Biochemist: An aspartate sits on a helix among alanine, leucine and isoleucine side chains, a charge in an otherwise greasy patch. That is our site on a bacterial TRCF domain-containing protein, and the binder is a nanobody.

The target sequence is: VQRDKSECLINLRVDAYIPETYIADGPGRIEAYKRIAAIQTPEDAADVLDELIDRYGDPPPSVSDLVNVSLARVQA

The starting nanobody is: QVQLVESGGGLVQAGDSLRLACAASGITSSIIISGWFRQAPGKEREYIARIIVGGTSTYYADSVKGRYTISRDNAKNTAYLQMNSLKPEDTANYYCAASLIYLTPDEWRLFQYWGQGTQVTVSS

This is the structural model for those sequences.
Amino acid sequence: VQRDKSECLINLRVDAYIPETYIADGPGRIEAYKRIAAIQTPEDAADVLDELIDRYGDPPPSVSDLVNVSLARVQA
Amino acid sequence: QVQLVESGGGLVQAGDSLRLACAASGITSSIIISGWFRQAPGKEREYIARIIVGGTSTYYADSVKGRYTISRDNAKNTAYLQMNSLKPEDTANYYCAASLIYLTPDEWRLFQYWGQGTQVTVSS
């Protein structure tokens, strides 16, 4: 086995961020982080995704990982 | 524990329209995206459309943009694919899929639930 389960989880968390290439504006990135952290339901996630896609386009994997971490937390 | 069943496929002529439906059952309240794929014989599966469940944002592959429209009736847990101006190259087995997490277009292999497929054949 080439990969440890713990390495996969660590890599996932390290790769979850909002790059400047997606949201160039610093205050905008901070607001997006806050919106994602506030997700409490799948409906919240859908609202956040709608706004991100509308304003900035389809999120890259690092941003989708942020949303999915919040979804996993609220489904636990 | 989501099950997906496609319907609406068939044989049509070039220029015709078809509407596919994908009925979801089971524990459907956690679905975050519904997507449509197609696969022609001898070709790789193509991700063609996606909708955010509970939202309005859509994605379309360039090959179908402007001709296909994805929609969803959340009360019926059913996603639809309206296909207009069909061409012979649209001939394929069409699959619906659902995911409990957001997936980018490049992550399509990670879709968790898949239907059995419905055949669409477009003759010239």
């Amino acid at each position: 086995v080439q990969r440890d389960k713990s390495e996969c989880l660590i890599n996932l968390r390290v790769d979850a961020y909002i790059p400047e290439t997606y949201i160039a504006d610093g205050p905008g990135r901070i607001e997006a982080y806050k919106r994602i952290a506030a997700i409490q339901t799948p409906e919240d996630a859908a609202d956040v995704l709608d706004e991100l896609i509308d304003r900035y386009g389809d999120p890259p994997p690092s941003v989708s990982d942020l949303v999915n971490v919040s979804l996993a937390r609220v489904q636990a | 524990q989501v099950q997906l069943v496609e319907s609406g496929g068939g044989l049509v002529q070039a220029g015709d329209s078809l509407r596919l439906a994908c009925a979801a059952s089971g524990i459907t309240s956690s679905i975050i995206i519904s997507g449509w794929f197609r696969q022609a014989p001898g070709k790789e599966r193509e991700y063609i459309a996606r909708i955010i469940v509970g939202g309005t944002s859509t994605y379309y592959a360039d090959s179908v943009k402007g001709r296909y429209t994805i929609s969803r009736d959340n009360a019926k847990n059913t996603a639809y694919l309206q296909m207009n101006s069909l061409k012979p190259e649209d001939t394929a087995n069409y699959y619906c899929a659902a995911s409990l997490i957001y997936l980018t277009p490049d992550e399509w292999r990670l879709f968790q639930y898949w239907g059995q497929g419905t055949q669409v054949t477009v003759s010239s």

How do they meet?

Structural biologist: Every structure and binding outcome here is a computed prediction, with no experimental measurement behind it. Numbering runs sequentially along each chain, without an antibody scheme. In CDR1, Ile32 rests on target Ala46 and Leu71. In CDR2, Ile52 lies against target Ala46 and Ile53, while Thr56 and Ser57 hydrogen-bond to that aspartate, Asp50. In CDR3, Ile101 touches target Asn68, and Tyr102 nestles against target Leu49, Pro59 and Ser64, with a backbone hydrogen bond to Asn68.

Biochemist: What does I52R/G55K/T56K/Y59H do?

Structural biologist: It is predicted to diminish binding sharply, so the starting design remains the baseline. No reliable pose emerges, which leaves the new contacts unknown. Positive charges might seem suited to target Asp50, but Arg52 also replaces a hydrophobic side chain lying on target Ala46 and Ile53. Burying charge there may be costly, though no edit is isolated.

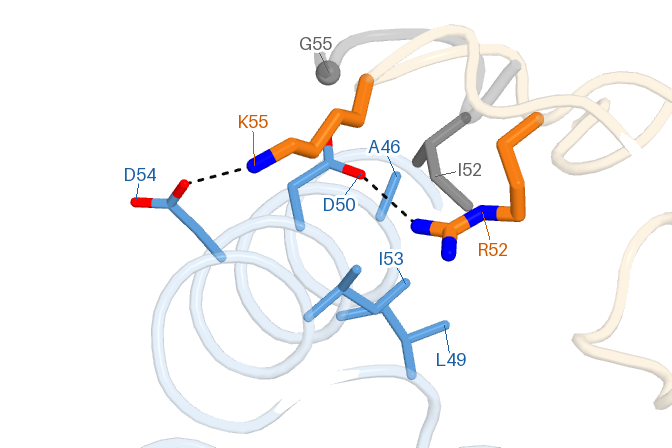
I52R and G55K near target Ala46, Asp50 and Ile53, with old side chains gray, new ones orange and target residues blue. Dashes in these pictures mark polar contacts in a single prediction; the discussion ignores those that don't recur across predictions.

Biochemist: How about I32F/I52L/G54S/L110E?

Structural biologist: That is a predicted gain, and all four edits enter the baseline. Phe32 keeps target Ala46 and Leu71 and adds Pro42, Ala45 and Leu49. Leu52 retains only target Ala46, Ser54 grazes the surface, and Glu110 makes no lasting contact. Elsewhere, binder Val53 meets target Pro42 and Glu43, and binder Leu100 gains a backbone hydrogen bond to Gln75, while the backbone bonds to Asp50 disappear. The ring plausibly fills the hydrophobic patch better, but the credit belongs to the set.

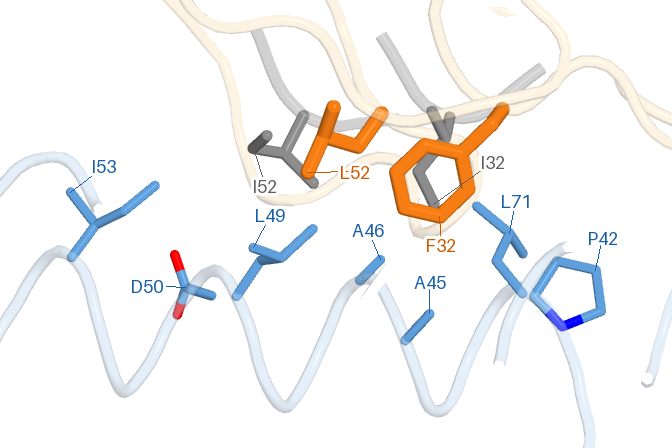
I32F and I52L with target Pro42, Ala45, Ala46, Leu49 and Leu71.

Biochemist: And S54K/S57H/L100A/T104S?

Structural biologist: This mutant underperforms the baseline in silico. Lys54 forms a salt bridge with target Asp47, His57 hydrogen-bonds to Asp50 and leans on Ile53, and Ala100 keeps the backbone bond to Gln75. However, binder Leu52 and Val53 lose their packing, and Ser104 gives up a faint touch on target Pro59 and Ser64. The new polar contacts may not repay the lost packing.

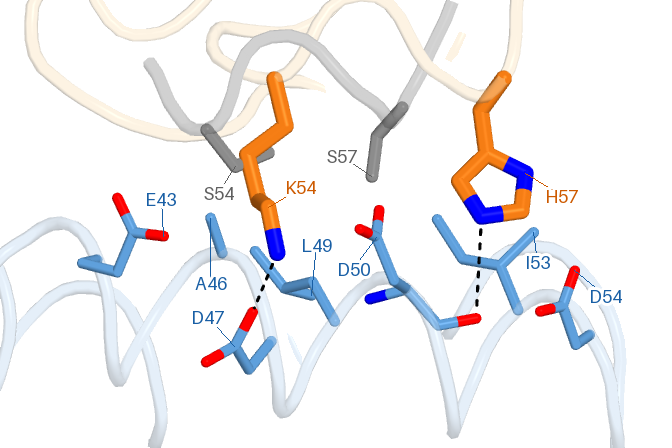
S54K and S57H with target Glu43, Asp47, Asp50 and Ile53.

Biochemist: What happens with L52V/V53R/L100N/I101T?

Structural biologist: It is computed to be unfavorable. Arg53 trades valine's packing on target Pro42 and Glu43 for salt bridges with Glu43, Asp47 and Asp50, and the nanobody shifts. Binder Val52 and Phe32 now meet target Ile53, but Phe32 leaves Pro42, Ala45 and Leu71. Asn100 loses the bond to target Gln75, while Thr101 still touches Asn68. Salt bridges seem a poor exchange for displacing the ring.

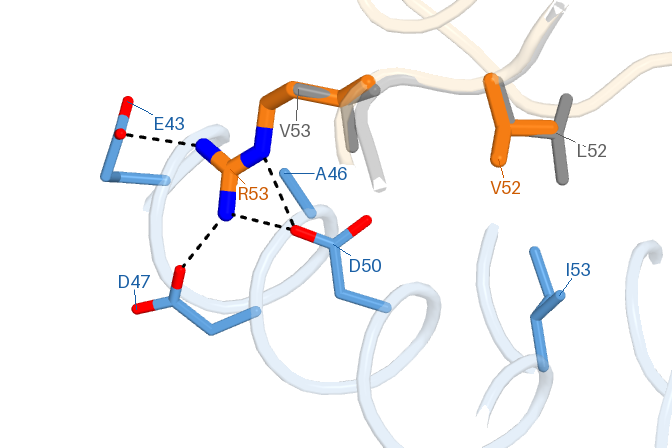
V53R and L52V with target Glu43, Asp47, Asp50 and Ile53, the old binder superposed on the new pose.

Biochemist: What about L52N alone?

Structural biologist: A large predicted loss. Leu52 lies against target Ala46, and with asparagine the nanobody finds no dependable placement. The two side chains are similar in size, so polarity is the likely problem: an amide gives up water and gets no hydrogen bond back from a methyl group.

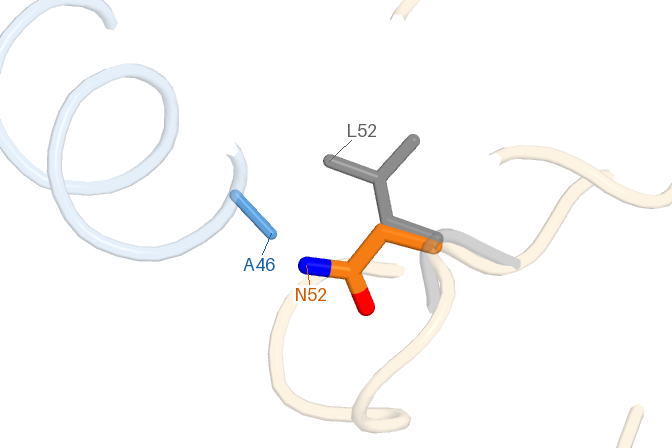
L52N beside target Ala46, the mutant superposed on the earlier design's pose.

Biochemist: How does S30A/F32N/L52Y/L100V fare?

Structural biologist: It is predicted to be very harmful, and no convincing complex forms. In the baseline, Ser30 and Leu100 bond to target Gln75 through backbone, which the replacements could in principle still do. I suspect Asn32, which strips the ring from the hydrophobic patch, or Tyr52, which adds bulk beside target Ala46, but their effects cannot be separated.

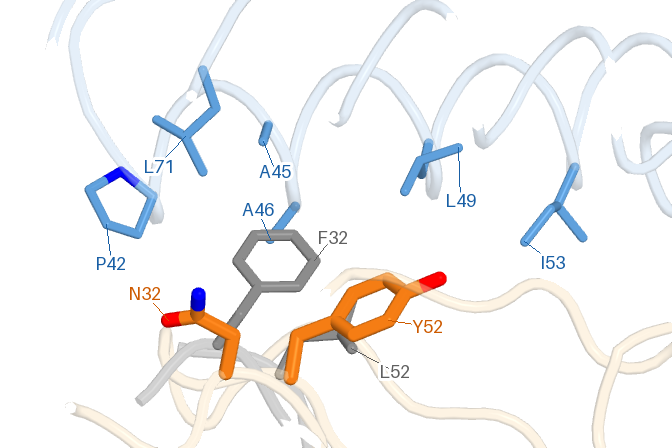
F32N and L52Y with target Pro42, Ala46, Leu49, Ile53 and Leu71.

Biochemist: And the single edit Y102R?

Structural biologist: It is predicted to diminish binding greatly. Tyrosine fits against target Leu49, Pro59 and Ser64, whereas the arginine mutant has no trustworthy pose. A flexible, charged side chain probably cannot stand in for a flat ring against leucine and proline.

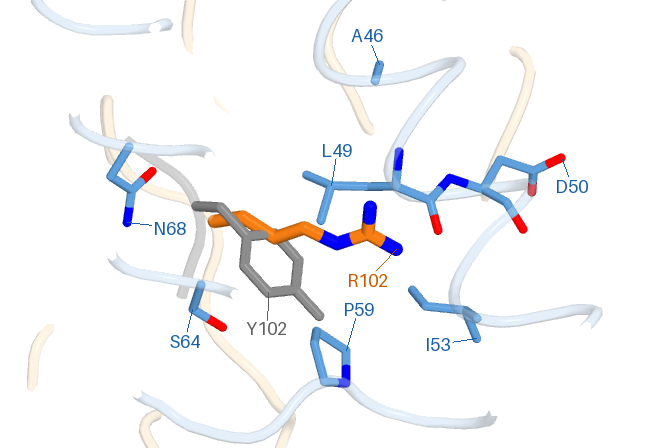
Y102R with target Leu49, Pro59, Ser64 and Asn68, overlaid on the earlier design's pose.

Biochemist: What comes of F32L/I33L/V53T/Y102F?

Structural biologist: The set is predicted to be harmless but no improvement, so the baseline stands. Phe102 reproduces tyrosine's contacts, suggesting that the hydroxyl is dispensable here. Leu32 covers only target Ala45 and Ala46, Thr53 merely brushes Ala46, and Leu33 stays out of the interface. Binder Ser54 and Thr56 gain hydrogen bonds to target Asp50, perhaps offsetting the reduced packing and the lost bond from binder Leu100 to Gln75.

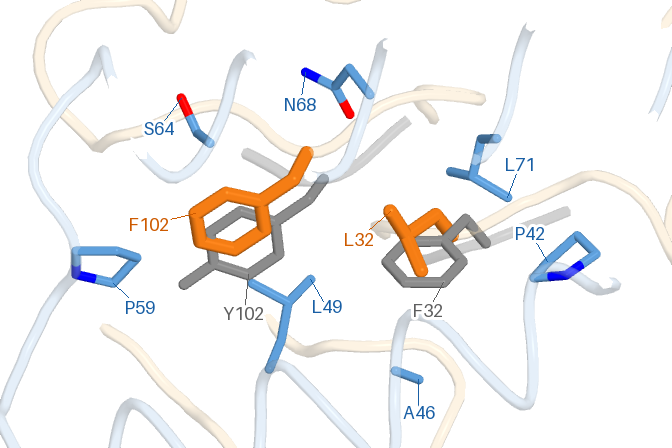
Y102F and F32L with target Ala46, Leu49, Pro59, Ser64 and Leu71.

Biochemist: And S29N/L52I/S57T?

Structural biologist: Predicted binding is essentially unchanged, and the edits are not kept. Ile52 touches target Ala46 as leucine does, and Asn29, like serine, only skims Gln75. Thr57 preserves the hydrogen bond to target Asp50 and adds packing on Ile53. Binder Ser54 and Thr56 also bond to Asp50, while binder Val53 leaves Pro42 and Glu43, in what looks like an even trade.

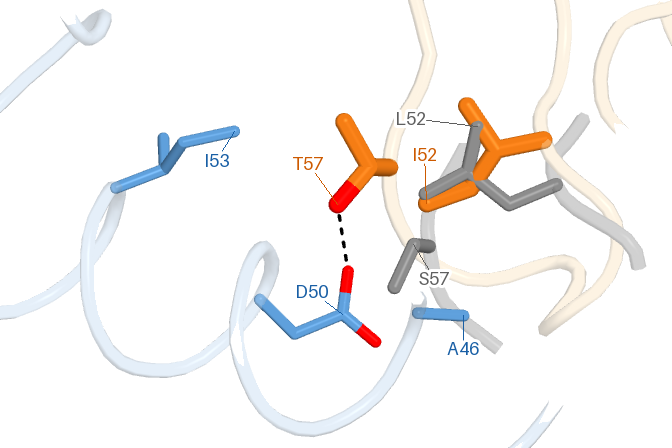
L52I and S57T with target Ala46, Asp50 and Ile53.

Biochemist: What does S29P/L100F/Y102D give?

Structural biologist: It is computed to be strongly unfavorable, with no credible docking. Asp102 puts a short, charged group where the ring meets target Leu49 and Pro59, which is a likely cause. Pro29 and Phe100 both replace residues near target Gln75 and could contribute too.

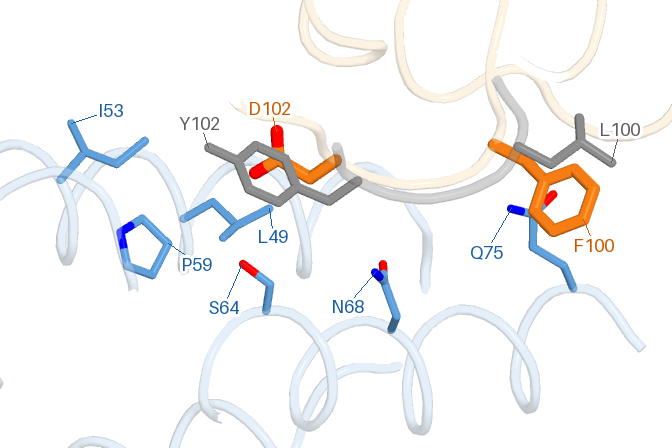
Y102D and L100F with target Leu49, Pro59 and Gln75, overlaid on the earlier design's pose.

Biochemist: How about F32I/Y102R/T104H?

Structural biologist: A large predicted loss, and the binding geometry is unresolved. Arg102 is damaging enough alone to account for it. Neither restoring the starting isoleucine at binder position 32 nor placing histidine where Thr104 grazes target Pro59 and Ser64 rescues it.

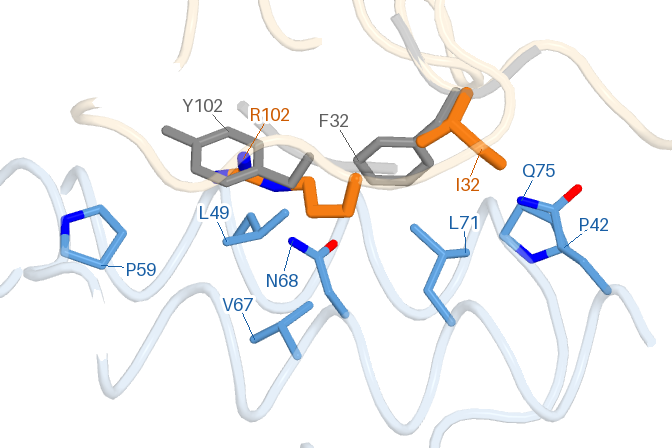
Y102R and F32I with target Pro42, Leu49, Pro59 and Leu71, overlaid on the earlier design's pose.

Biochemist: What happens with I31L/T56I/F111Y?

Structural biologist: This mutant is predicted to boost binding and becomes the baseline. Ile56 lies against target Asp50, where Thr56 has no stable contact in the previous baseline. Leu31 and Tyr111, like their predecessors, do not steadily touch the target. Binder Arg50 gains a salt bridge with target Asp58, and binder Ser54 bonds to Asp50, while binder Leu52 and Val53 lose their packing. Ile56 may help by sheltering the hydrogen bonds around the aspartate, though the other edits could act indirectly.

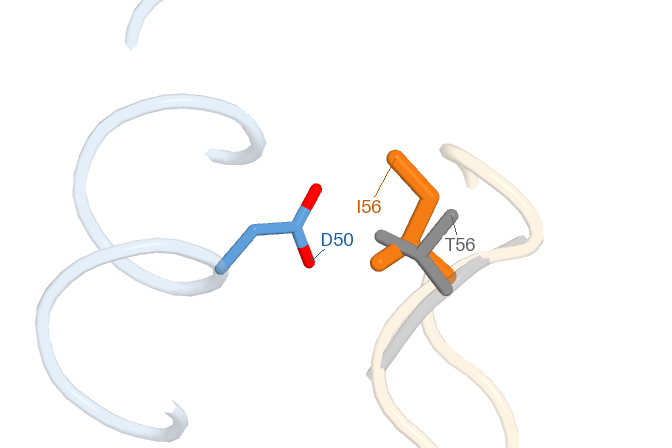
T56I beside target Asp50, the old binder superposed on the new pose.

Biochemist: And S54W/Y102M/Q112H?

Structural biologist: It underperforms badly in silico and settles into no clear pose. Trp54 removes the small hydroxyl side chain at target Asp50, and Met102 is hydrophobic but lacks the ring that meets Leu49 and Pro59. Either could be responsible. Binder Gln112 only brushes target Gln2 and Lys5, so its replacement seems a less likely cause.

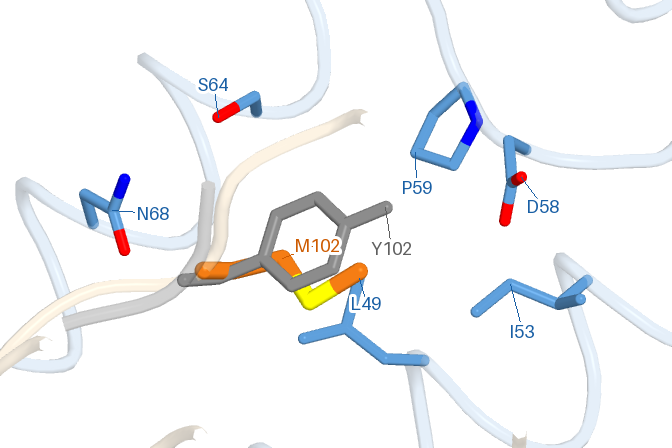
Y102M with target Leu49, Asp58, Pro59 and Ser64, overlaid on the earlier design's pose.

Biochemist: What about L103I alone?

Structural biologist: It is predicted to be helpful and joins the baseline. Neither leucine nor isoleucine holds a contact with the target, so direct packing does not explain it. Neighboring Thr104 gains a hydrogen bond to the backbone of target Pro59, hinting that the beta-branched side chain adjusts the shape of CDR3.

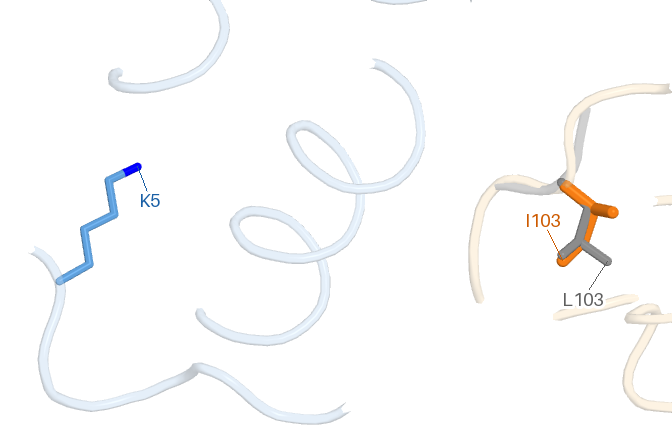
L103I with target Lys5.

Biochemist: And F32P?

Structural biologist: That edit is computed to be highly unfavorable. Phe32 covers target Ala45, Ala46, Leu49 and Leu71, and proline holds none of them. CDR3 suffers too: Leu100 loses its bond to target Gln75, Ile101 its packing on Leu71, and Tyr102 a hydrogen bond to Asp58. Besides removing hydrophobic surface, proline may distort CDR1 and unsettle the adjacent loop.

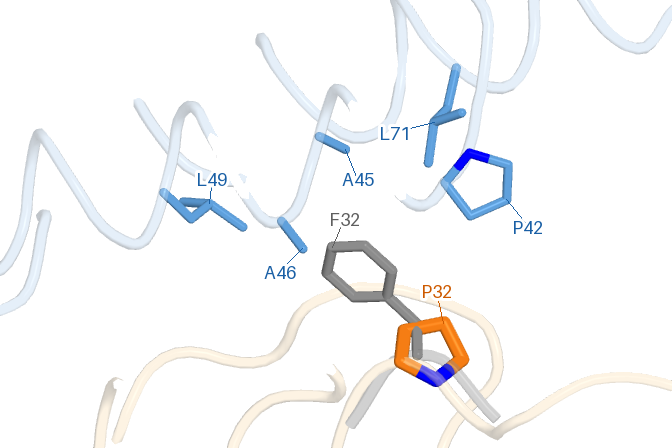
F32P with target Pro42, Ala45, Ala46, Leu49 and Leu71.

Biochemist: How does L52W/P105H/E107M fare?

Structural biologist: It is a large predicted loss. Trp52 presses on target Ala46, Leu49, Asp50 and Ile53, a surface leucine now hardly reaches, and binder Val53 regains Pro42 and Glu43. Yet binder Arg50 loses its salt bridge, and Ser54 and Ile56 let go of target Asp50. His105 and Met107 also lack the contacts of Pro105 with target Asp58 and Glu107 with target Pro61. Tryptophan may wedge CDR2 out of place, but the CDR3 losses could matter as much.

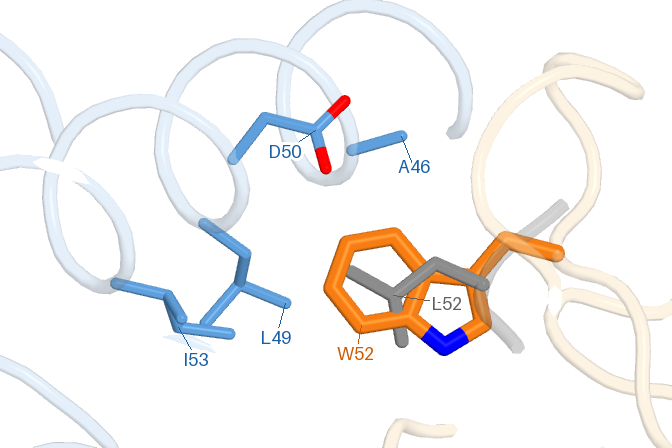
L52W with target Ala46, Leu49, Asp50 and Ile53.

Biochemist: Which design comes out best overall?

Structural biologist: The one carrying I31L/I32F/I52L/G54S/T56I/L103I/L110E/F111Y. It far outperforms the start in silico, and its interface is modelled with confidence.

Its sequence is: QVQLVESGGGLVQAGDSLRLACAASGITSSLFISGWFRQAPGKEREYIARILVSGISTYYADSVKGRYTISRDNAKNTAYLQMNSLKPEDTANYYCAASLIYITPDEWREYQYWGQGTQVTVSS

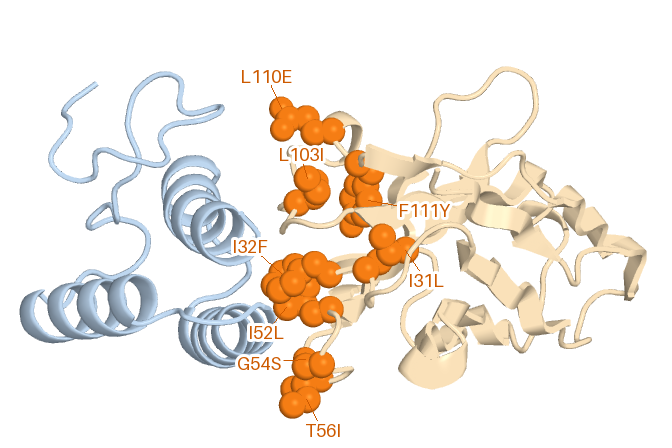
The whole final complex, with the target pale blue, the binder pale orange and side chains that differ from the start as orange spheres.

Biochemist: So what does this target want from a binder?

Structural biologist: The predictions favor two hydrophobic anchors. At binder position 32, phenylalanine covers target Ala45, Ala46, Leu49 and Leu71, though leucine is tolerated in one combination. Position 102 calls for an aromatic ring, tyrosine or phenylalanine, against target Leu49, Pro59 and Ser64.

In CDR2, they favor leucine or isoleucine at 52, small hydroxyl side chains at 54 and 57 bonding to target Asp50, Ile56 alongside, and Arg50 paired with target Asp58. In CDR3, the favored arrangement has Leu100 bonding through backbone to target Gln75, Ile101 on Asn68 and Leu71, and Ile103 apparently in a supporting role. Binder Thr104, Pro105 and Glu107 line the target's stretch from Asp58 to Pro61.

They disfavor proline at 32, asparagine at 52 and arginine at 102, each shown alone. Combined edits also argue against other nonaromatic residues at 102, bulky ones at 52, and extra positive charge in CDR2, where new salt bridges come with lost packing and weaker predicted binding.